A tyrosine stood at the start of a helix, just past a valine, serine and glycine loop, offering its aromatic ring beside a stretch of backbone available for hydrogen bonding. It belonged to the target, a bacterial DUF86 domain-containing protein.

Target sequence: MKIDPIRITGYLTEIRRNSTALQELIEKNELYPDSIPLKAAKYILIELAEAISNTIQHILAKQKGIPVSGYIDTIVKAHDHALISEDLFQKLKPFFDFRNSLIHRYWIIDDQKLIENIKKGKKDFDQFIDEIESYTNPK

Starting 68-residue minibinder: QIDLSAPYERFLASLDPDDRRDQLELYRKHPDNGGPRFDDRDSPEAALAAQRSAPPDSWLGGLFRLPQ

Modelled complex:
């Protein structure tokens, strides 16, 4: 099977849109502990994890015939098969581990540290877009 | 035959229908491709272990308030 370029473009467009939405929340200084904008940011992060996972899963299945069995398995196999760099893997693996706690254990999460990590990590999603575009459009 | 746990079923449900079909077909045709293993275990111990092994400036850095 071959990669669907329209599907990949759609996933990357969704990632870019959500990354821009996070940047807007950061720039407006609306992120406070227990705030409605922080809840929106948490939802945006869940959508980012889904779109990143769908992008990788699609490439692994269609181009390499490699199945995946979950979000963590997906990011590990992306690294093992050179879809993403070691640098990006070191950033995104913890992001997918964090996703599990955001859904199942949100009360143990320190909101102030989460806000700091959002500000530092927003660039990771832009890096993902760049690396996938380079993978699908080699020179 | 795939042993579909709830976390794996939720993962499959997040995929577009053709990709979900491809996942199931790939496992059926090649069961030694590493059939479904659930790596997204939901436990506090796994969350803490992930935090300890993650870089301190990562998405997990300082994130969890521990009840101890």
């Amino acid at each position: 099977m071959k990669i669907d370029p329209i599907r990949i473009t759609g996933y990357l467009t969704e990632i870019r849109r959500n990354s821009t939405a996070l940047q807007e929340l950061i720039e407006k200084n609306e992120l406070y502990p227990d705030s409605i904008p922080l809840k929106a940011a948490k939802y945006i992060l869940i959508e980012l994890a889904e779109a990143i996972s769908n992008t990788i899963q699609h490439i692994l299945a269609k181009q390499k015939g490699i199945p995946v069995s979950g979000y963590i398995d997906t990011i590990v196999k992306a690294h093992d098969h050179a879809l993403i760099s070691e640098d990006l893997f070191q950033k995104l693996k913890p992001f997918f581990d964090f996703r599990n706690s955001l859904i199942h254990r949100y009360w143990i999460i320190d909101d102030q540290k989460l806000i700091e990590n959002i500000k530092k990590g927003k660039k990771d999603f832009d890096q993902f877009i760049d690396e996938i575009e380079s993978y699908t459009n080699p020179k | 035959q795939i042993d579909l746990s709830a976390p794996y079923e939720r993962f499959l449900a997040s995929l577009d229908p053709d990709d979900r079909r491809d996942q199931l077909e790939l496992y059926r045709k090649h069961p030694d491709n590493g059939g479904p293993r659930f790596d997204d275990r939901d436990s506090p111990e796994a969350a803490l272990a992930a935090q300890r092994s993650a870089p301190p400036d990562s998405w997990l850095g300082g994130l969890f308030r521990l009840p101890q």

Every structure and outcome described here was computed, and none was measured in an experiment. Each mutant was made by swapping binder residues in the current lead, initially the starting design.

The first mutant combined F to Y at position 11, R to K at position 41 and L to V at position 63, and predicted affinity increased. In the binder's first helix, Y11 still lay against target V68 and Y71, though no longer S69 and G70, while K41 stayed peripheral. The smaller V63 gave up target I109 but kept F98, L114 and a backbone hydrogen bond to D110. No swap could be credited alone, and all three were carried forward.

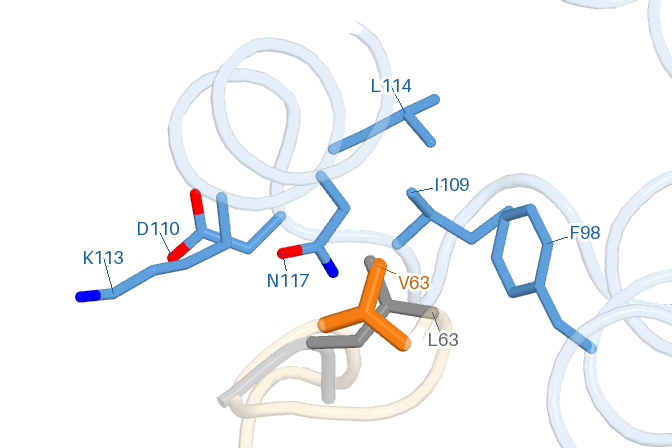
L to V at position 63, with the old side chain gray, the new one orange and target residues, including F98, I109 and L114, blue. Dashes in these pictures mark polar contacts in a single prediction; the discussion ignores those that don't recur across predictions.

Swapping D to T at position 39 was predicted to strengthen binding. The aspartate in this binder loop had sat near the target's negatively charged D73. Threonine kept the hydrogen bonding to target S69 and fitted against it more closely, probably relieving repulsion as well. This mutant became the current lead.

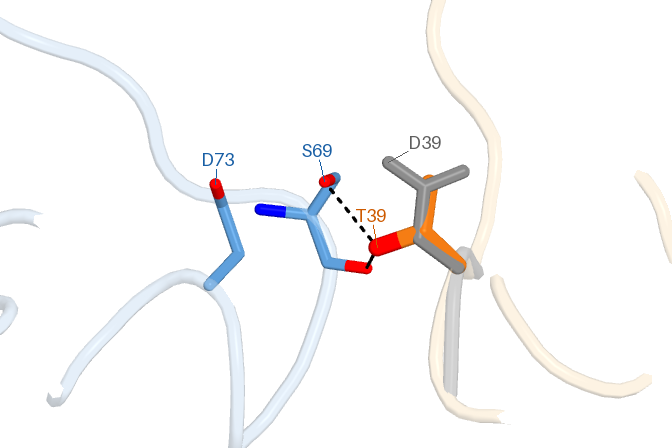
D to T at position 39, beside target S69 and D73.

Together, F to G at position 38, T to Q at position 39 and W to M at position 59 were predicted to be very harmful. Binder F38 had covered target G70 and Y71, T39 had bonded to S69, and W59 had nestled among target L45, F95, I118 and F125. The mutant could not be placed reliably and was discarded. Losing both aromatic side chains was a plausible cause, but the effects could not be separated.

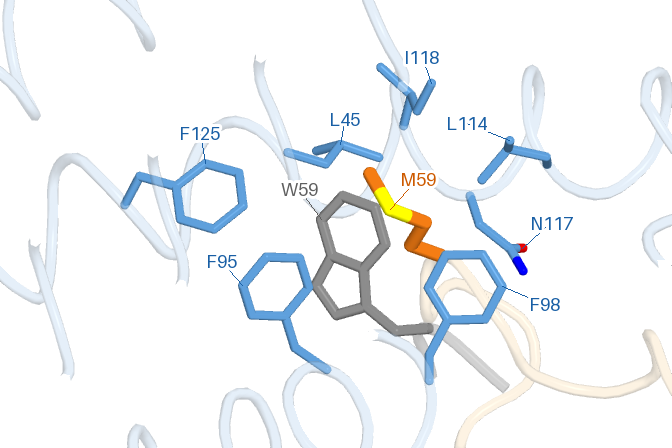
W to M at position 59, laid onto the earlier design's pose, among target L45, F95, I118 and F125.

With L to F at position 15, predicted affinity increased. Leucine, just beyond the binder's first helix, had touched target Q57. The larger ring also reached V68, probably burying more nonpolar surface, and binder Y11 gained hydrogen bonds to target T74 and the G70 backbone. The swap was kept.

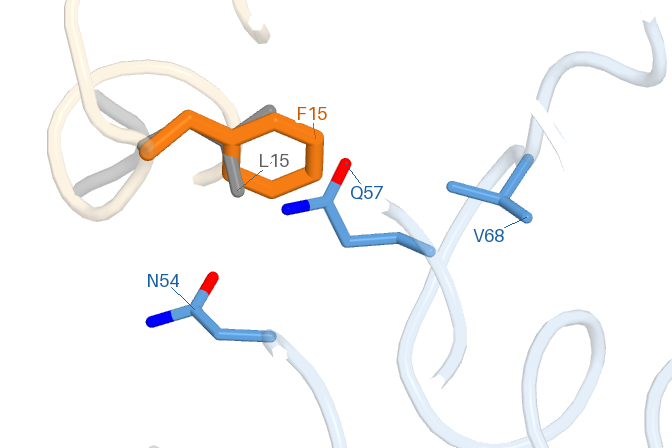
L to F at position 15, near target N54, Q57 and V68.

The swap of F to T at position 64 was predicted to weaken binding. Phenylalanine in the binder's last loop had spanned target F98, S101, I108 and I109, whereas threonine met only W107. It was probably too short and polar for this patch, and was dropped.

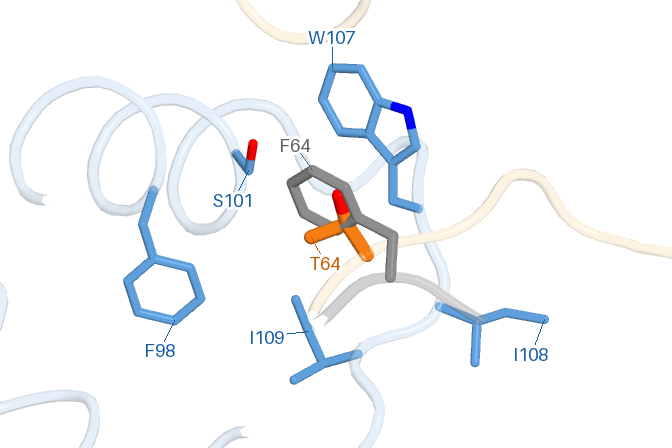
F to T at position 64, with target F98, S101, W107 and I108.

For F to D at position 38, predicted affinity decreased sharply. The binder's ring had rested on target G70 and Y71, and without it no dependable arrangement of the complex emerged. A small charged group was presumably a poor substitute for that broad nonpolar face. The current lead stood.

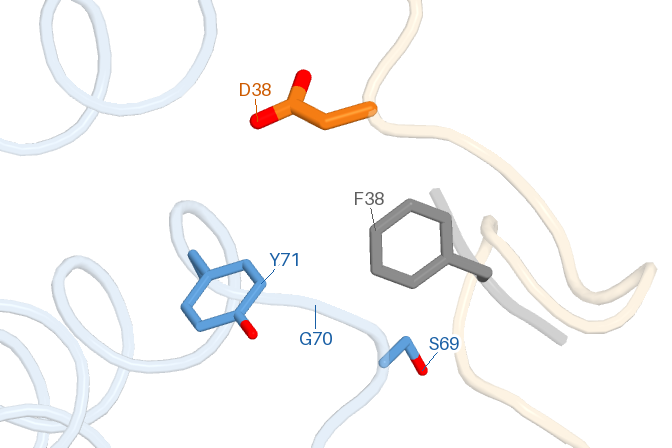
F to D at position 38, laid onto the earlier design's pose, by target S69, G70 and Y71.

Pairing Y to L at position 11 with V to W at position 63 was predicted to be harmful. Binder L11 lost target V68 and the hydrogen bonds to G70 and T74, while W63 exchanged target L114 for K113. Either the missing phenol group or the added bulk could have been responsible, and neither swap was kept.

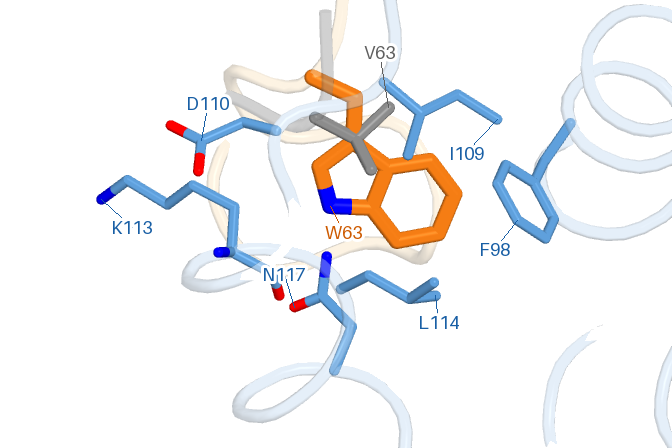
V to W at position 63, with target F98, D110, K113 and L114.

A mutant carrying N to L at position 33 and F to L at position 64 was predicted to strengthen binding. Binder L33 settled against target P67, which asparagine had only grazed. L64 released target F98 and I109 but, unlike threonine, held S101 and I108, suggesting that a sizeable aliphatic side chain sufficed there. Both swaps entered the current lead, their separate contributions unknown.

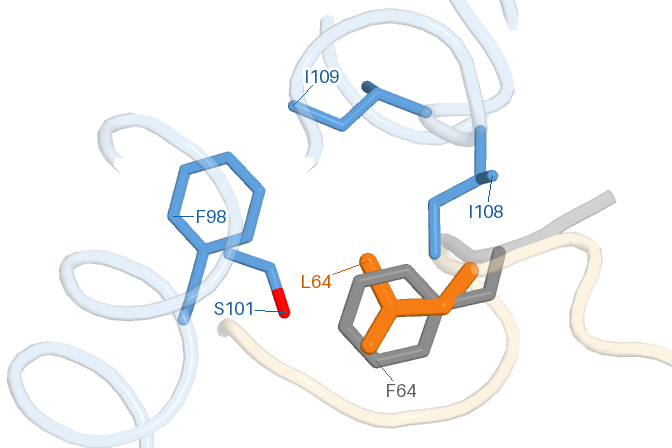
F to L at position 64, beside target F98, S101, I108 and I109.

Changing D to E at position 18 was predicted to weaken binding greatly. In the binder's second helix, glutamate preserved the salt bridges to target R7 and K62, but neighbouring binder D19 lost its own bridge to K62. The longer side chain may have disturbed a closely fitted cluster of charges. Aspartate stayed.

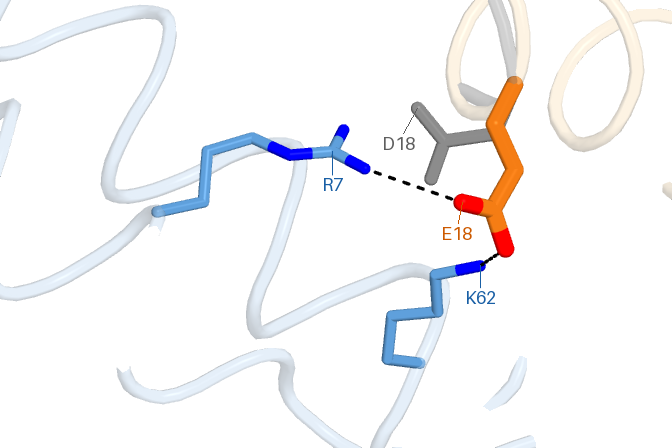
D to E at position 18, with target R7 and K62.

The combination of H to R at position 30, D to E at position 32 and K to E at position 41 left predicted affinity about the same. Binder R30 only brushed target G65, residue 32 remained out of contact, and E41 gained a backbone hydrogen bond to target N100. These loop side chains seemed too peripheral to matter much, and the swaps were not adopted.

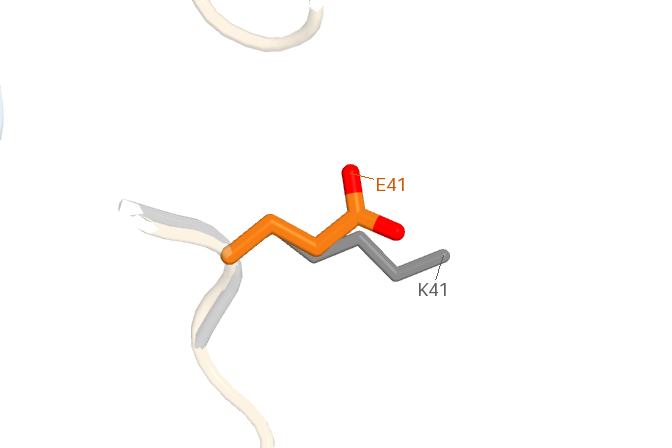
K to E at position 41, with no target residue close enough to draw.

Predicted affinity decreased with G to R at position 34. Neither residue touched the target steadily, but binder L33 lost target P67 and binder Y27 lost its hydrogen bond to S69. Glycine may have allowed a loop shape that arginine disfavored, and it was retained.

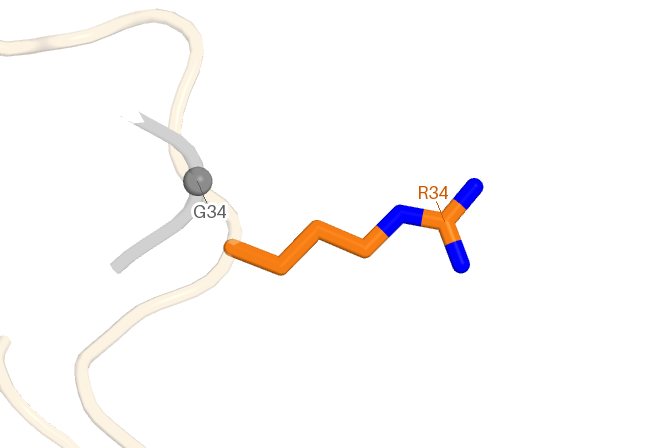
G to R at position 34, with the old binder laid onto the new pose and no target residue near enough to show.

Combining L to F at position 26, G to P at position 61 and R to V at position 65 was predicted to be severely harmful. Binder F26 kept target P67 but lost A61 and G65. V65 retained its backbone pairing with target I108, without arginine's hydrogen bonds to the W107 and I109 backbones or its contact with D110. Proline, like glycine, hardly met the target but may have constrained the loop. Any of these could have contributed, and all were discarded.

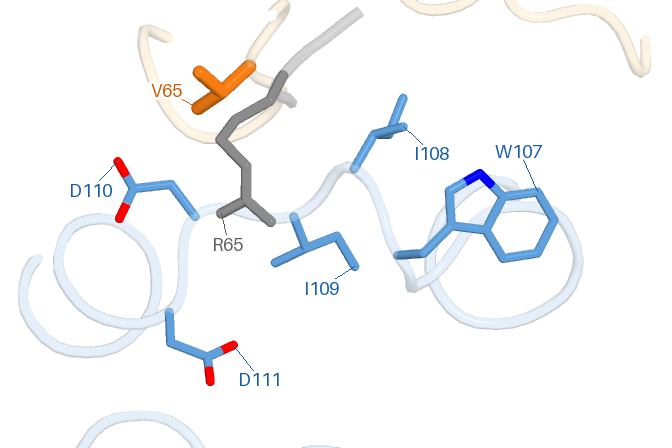
R to V at position 65, alongside target W107, I108, I109 and D110.

Exchanging L to P at position 66 was predicted to be harmless, though no gain. Leucine had skimmed target I108, whereas proline leaned on W107, and binder D42 gained hydrogen bonds to target Y106. The added contacts brought no evident benefit, and the current lead was unchanged.

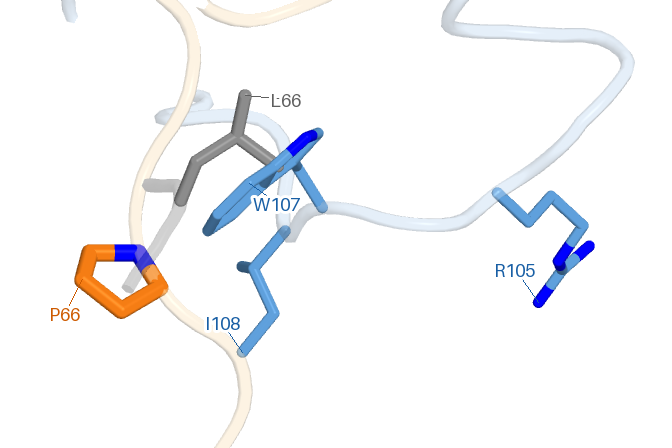
L to P at position 66, near target R105, W107 and I108.

When A to P at position 6 accompanied D to E at position 18, predicted affinity decreased. Binder residue 6 had no lasting target contact in either form. E18 kept its salt bridges but approached the target's acidic D4, and binder D19 again lost its bridge to K62, consistent with a disturbed charge cluster. The pair was set aside.

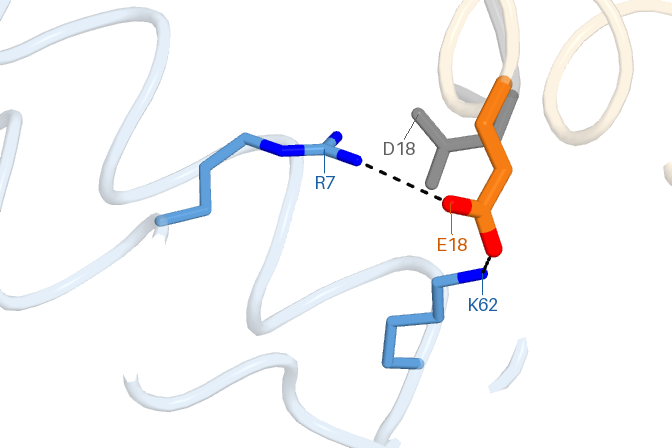
D to E at position 18, beside target R7 and K62.

The swaps P to A at position 7 and L to P at position 66 made little difference to predicted affinity. Binder residue 7 stayed clear of the target, while P66 again met target W107 and binder D42 again engaged Y106. Both positions appeared tolerant, but neither swap was carried forward.

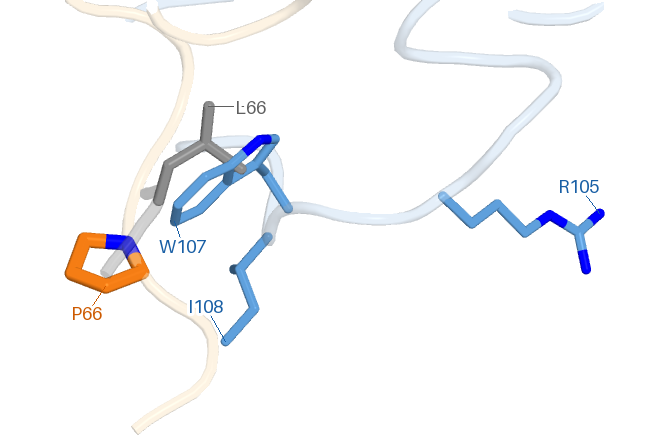
L to P at position 66, with target R105, W107 and I108.

After A to Y at position 50, predicted affinity was essentially unchanged. From the binder's third helix, both side chains touched only target D97, so the ring apparently found nothing more to cover. Alanine remained.

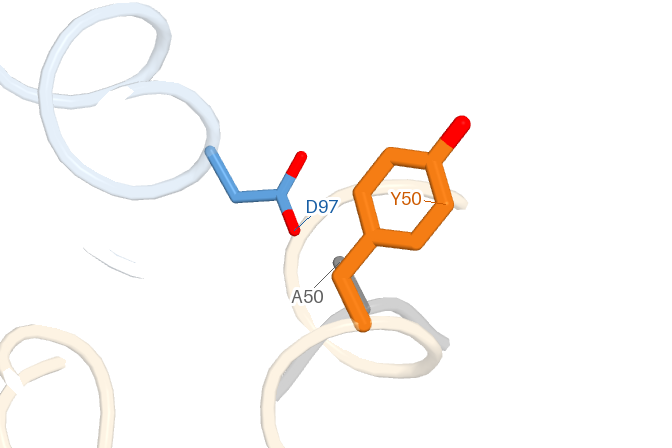
A to Y at position 50, next to target D97.

Joining F to L at position 15 with D to E at position 18 was predicted to weaken binding. Binder L15 no longer reached target V68, and binder Y11 lost its hydrogen bonds to G70 and T74, undoing the earlier gains. E18 again lay near target D4, and the bridge from binder D19 to K62 disappeared. Either swap could have been costly, and both were dropped.

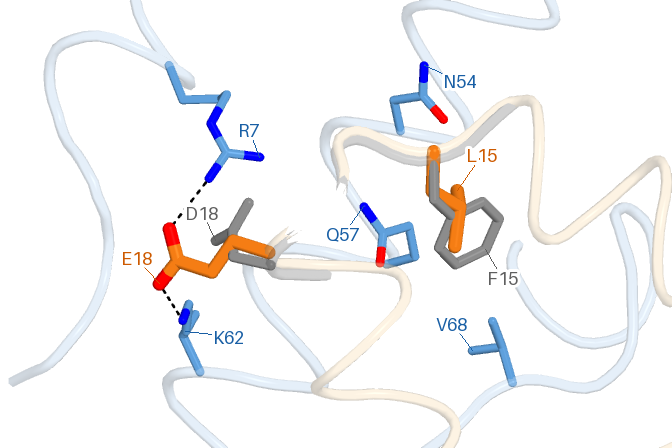
D to E at position 18 and F to L at position 15, with target R7, Q57, K62 and V68.

Made in the current lead, which now carried L33 and L64, F to D at position 38 was predicted to be harmful. This time the complex could be modelled, and aspartate only grazed target S69 and G70, with no hold on Y71. That supported the inferred need for a broad nonpolar side chain, and F38 stayed.

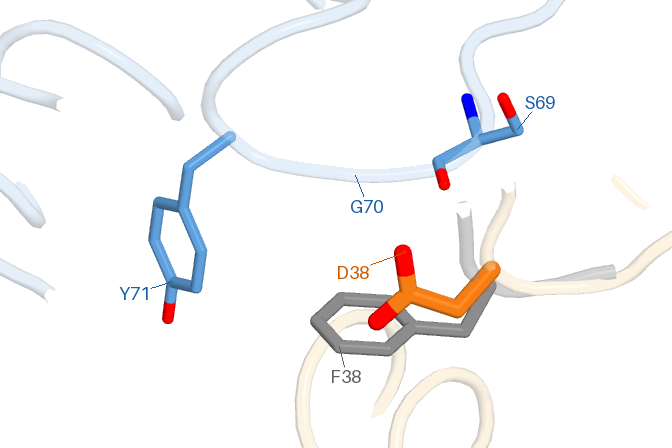
F to D at position 38, near target S69, G70 and Y71.

With L to Q at position 26 and D to N at position 57, predicted affinity decreased. The polar binder Q26 kept target G65 and P67 but lost A61, while residue 57 stayed at the fringe of target K120. Binder D19 also lost its bridge to K62. Poorer nonpolar contact at position 26 seemed the likelier cause, although it was not isolated, and neither swap was kept.

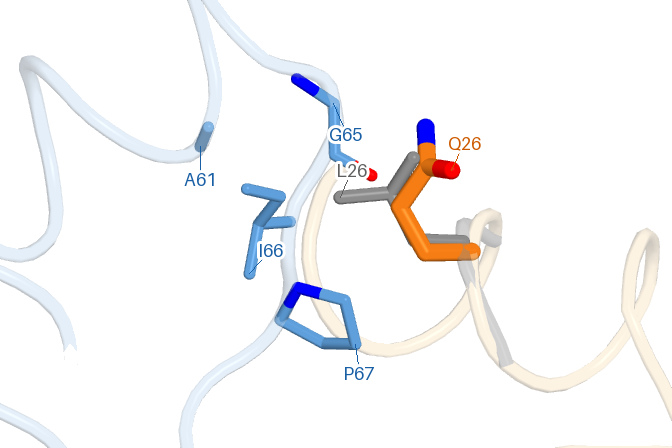
L to Q at position 26, with target A61, G65, I66 and P67.

The best design overall was the eighth mutant, which had accumulated Y11, F15, L33, T39, K41, V63 and L64. Its interface was modelled with confidence, and it was predicted to bind far more strongly than the starting design.

Final sequence: QIDLSAPYERYLASFDPDDRRDQLELYRKHPDLGGPRFTDKDSPEAALAAQRSAPPDSWLGGVLRLPQ

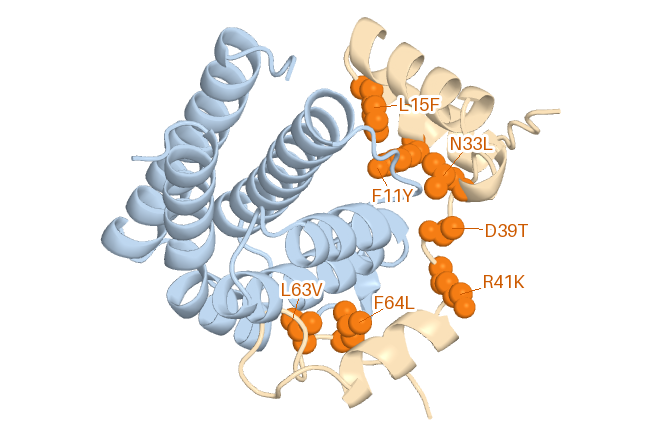
The whole final complex, with the target pale blue, the binder pale orange and side chains that differ from the start as orange spheres.

Taken together, the predictions favored a binder that covered three parts of the target. Around target P67 to Y71, they favored aromatic rings at binder positions 11, 15 and 38, leucines at 26 and 33, glycine at 34, and a neutral hydrogen-bonding residue at 39. Opposite target R7 and K62, the preferred design held aspartates at binder positions 16, 18, 19 and 22. Along the target's nonpolar surface around F95, F98, I108 and L114, it placed binder W59 and the aliphatic L60, V63 and L64, with R65 bonding to the target backbone.

Single swaps supported the preferences at binder positions 15, 18, 34, 38, 39 and 64, while the rest relied on combined swaps or modelled contacts. The clearest things to avoid, by these predictions, were aspartate at 38 or 39, a small polar residue at 64, arginine at 34, and even the seemingly conservative lengthening of D18 to glutamate.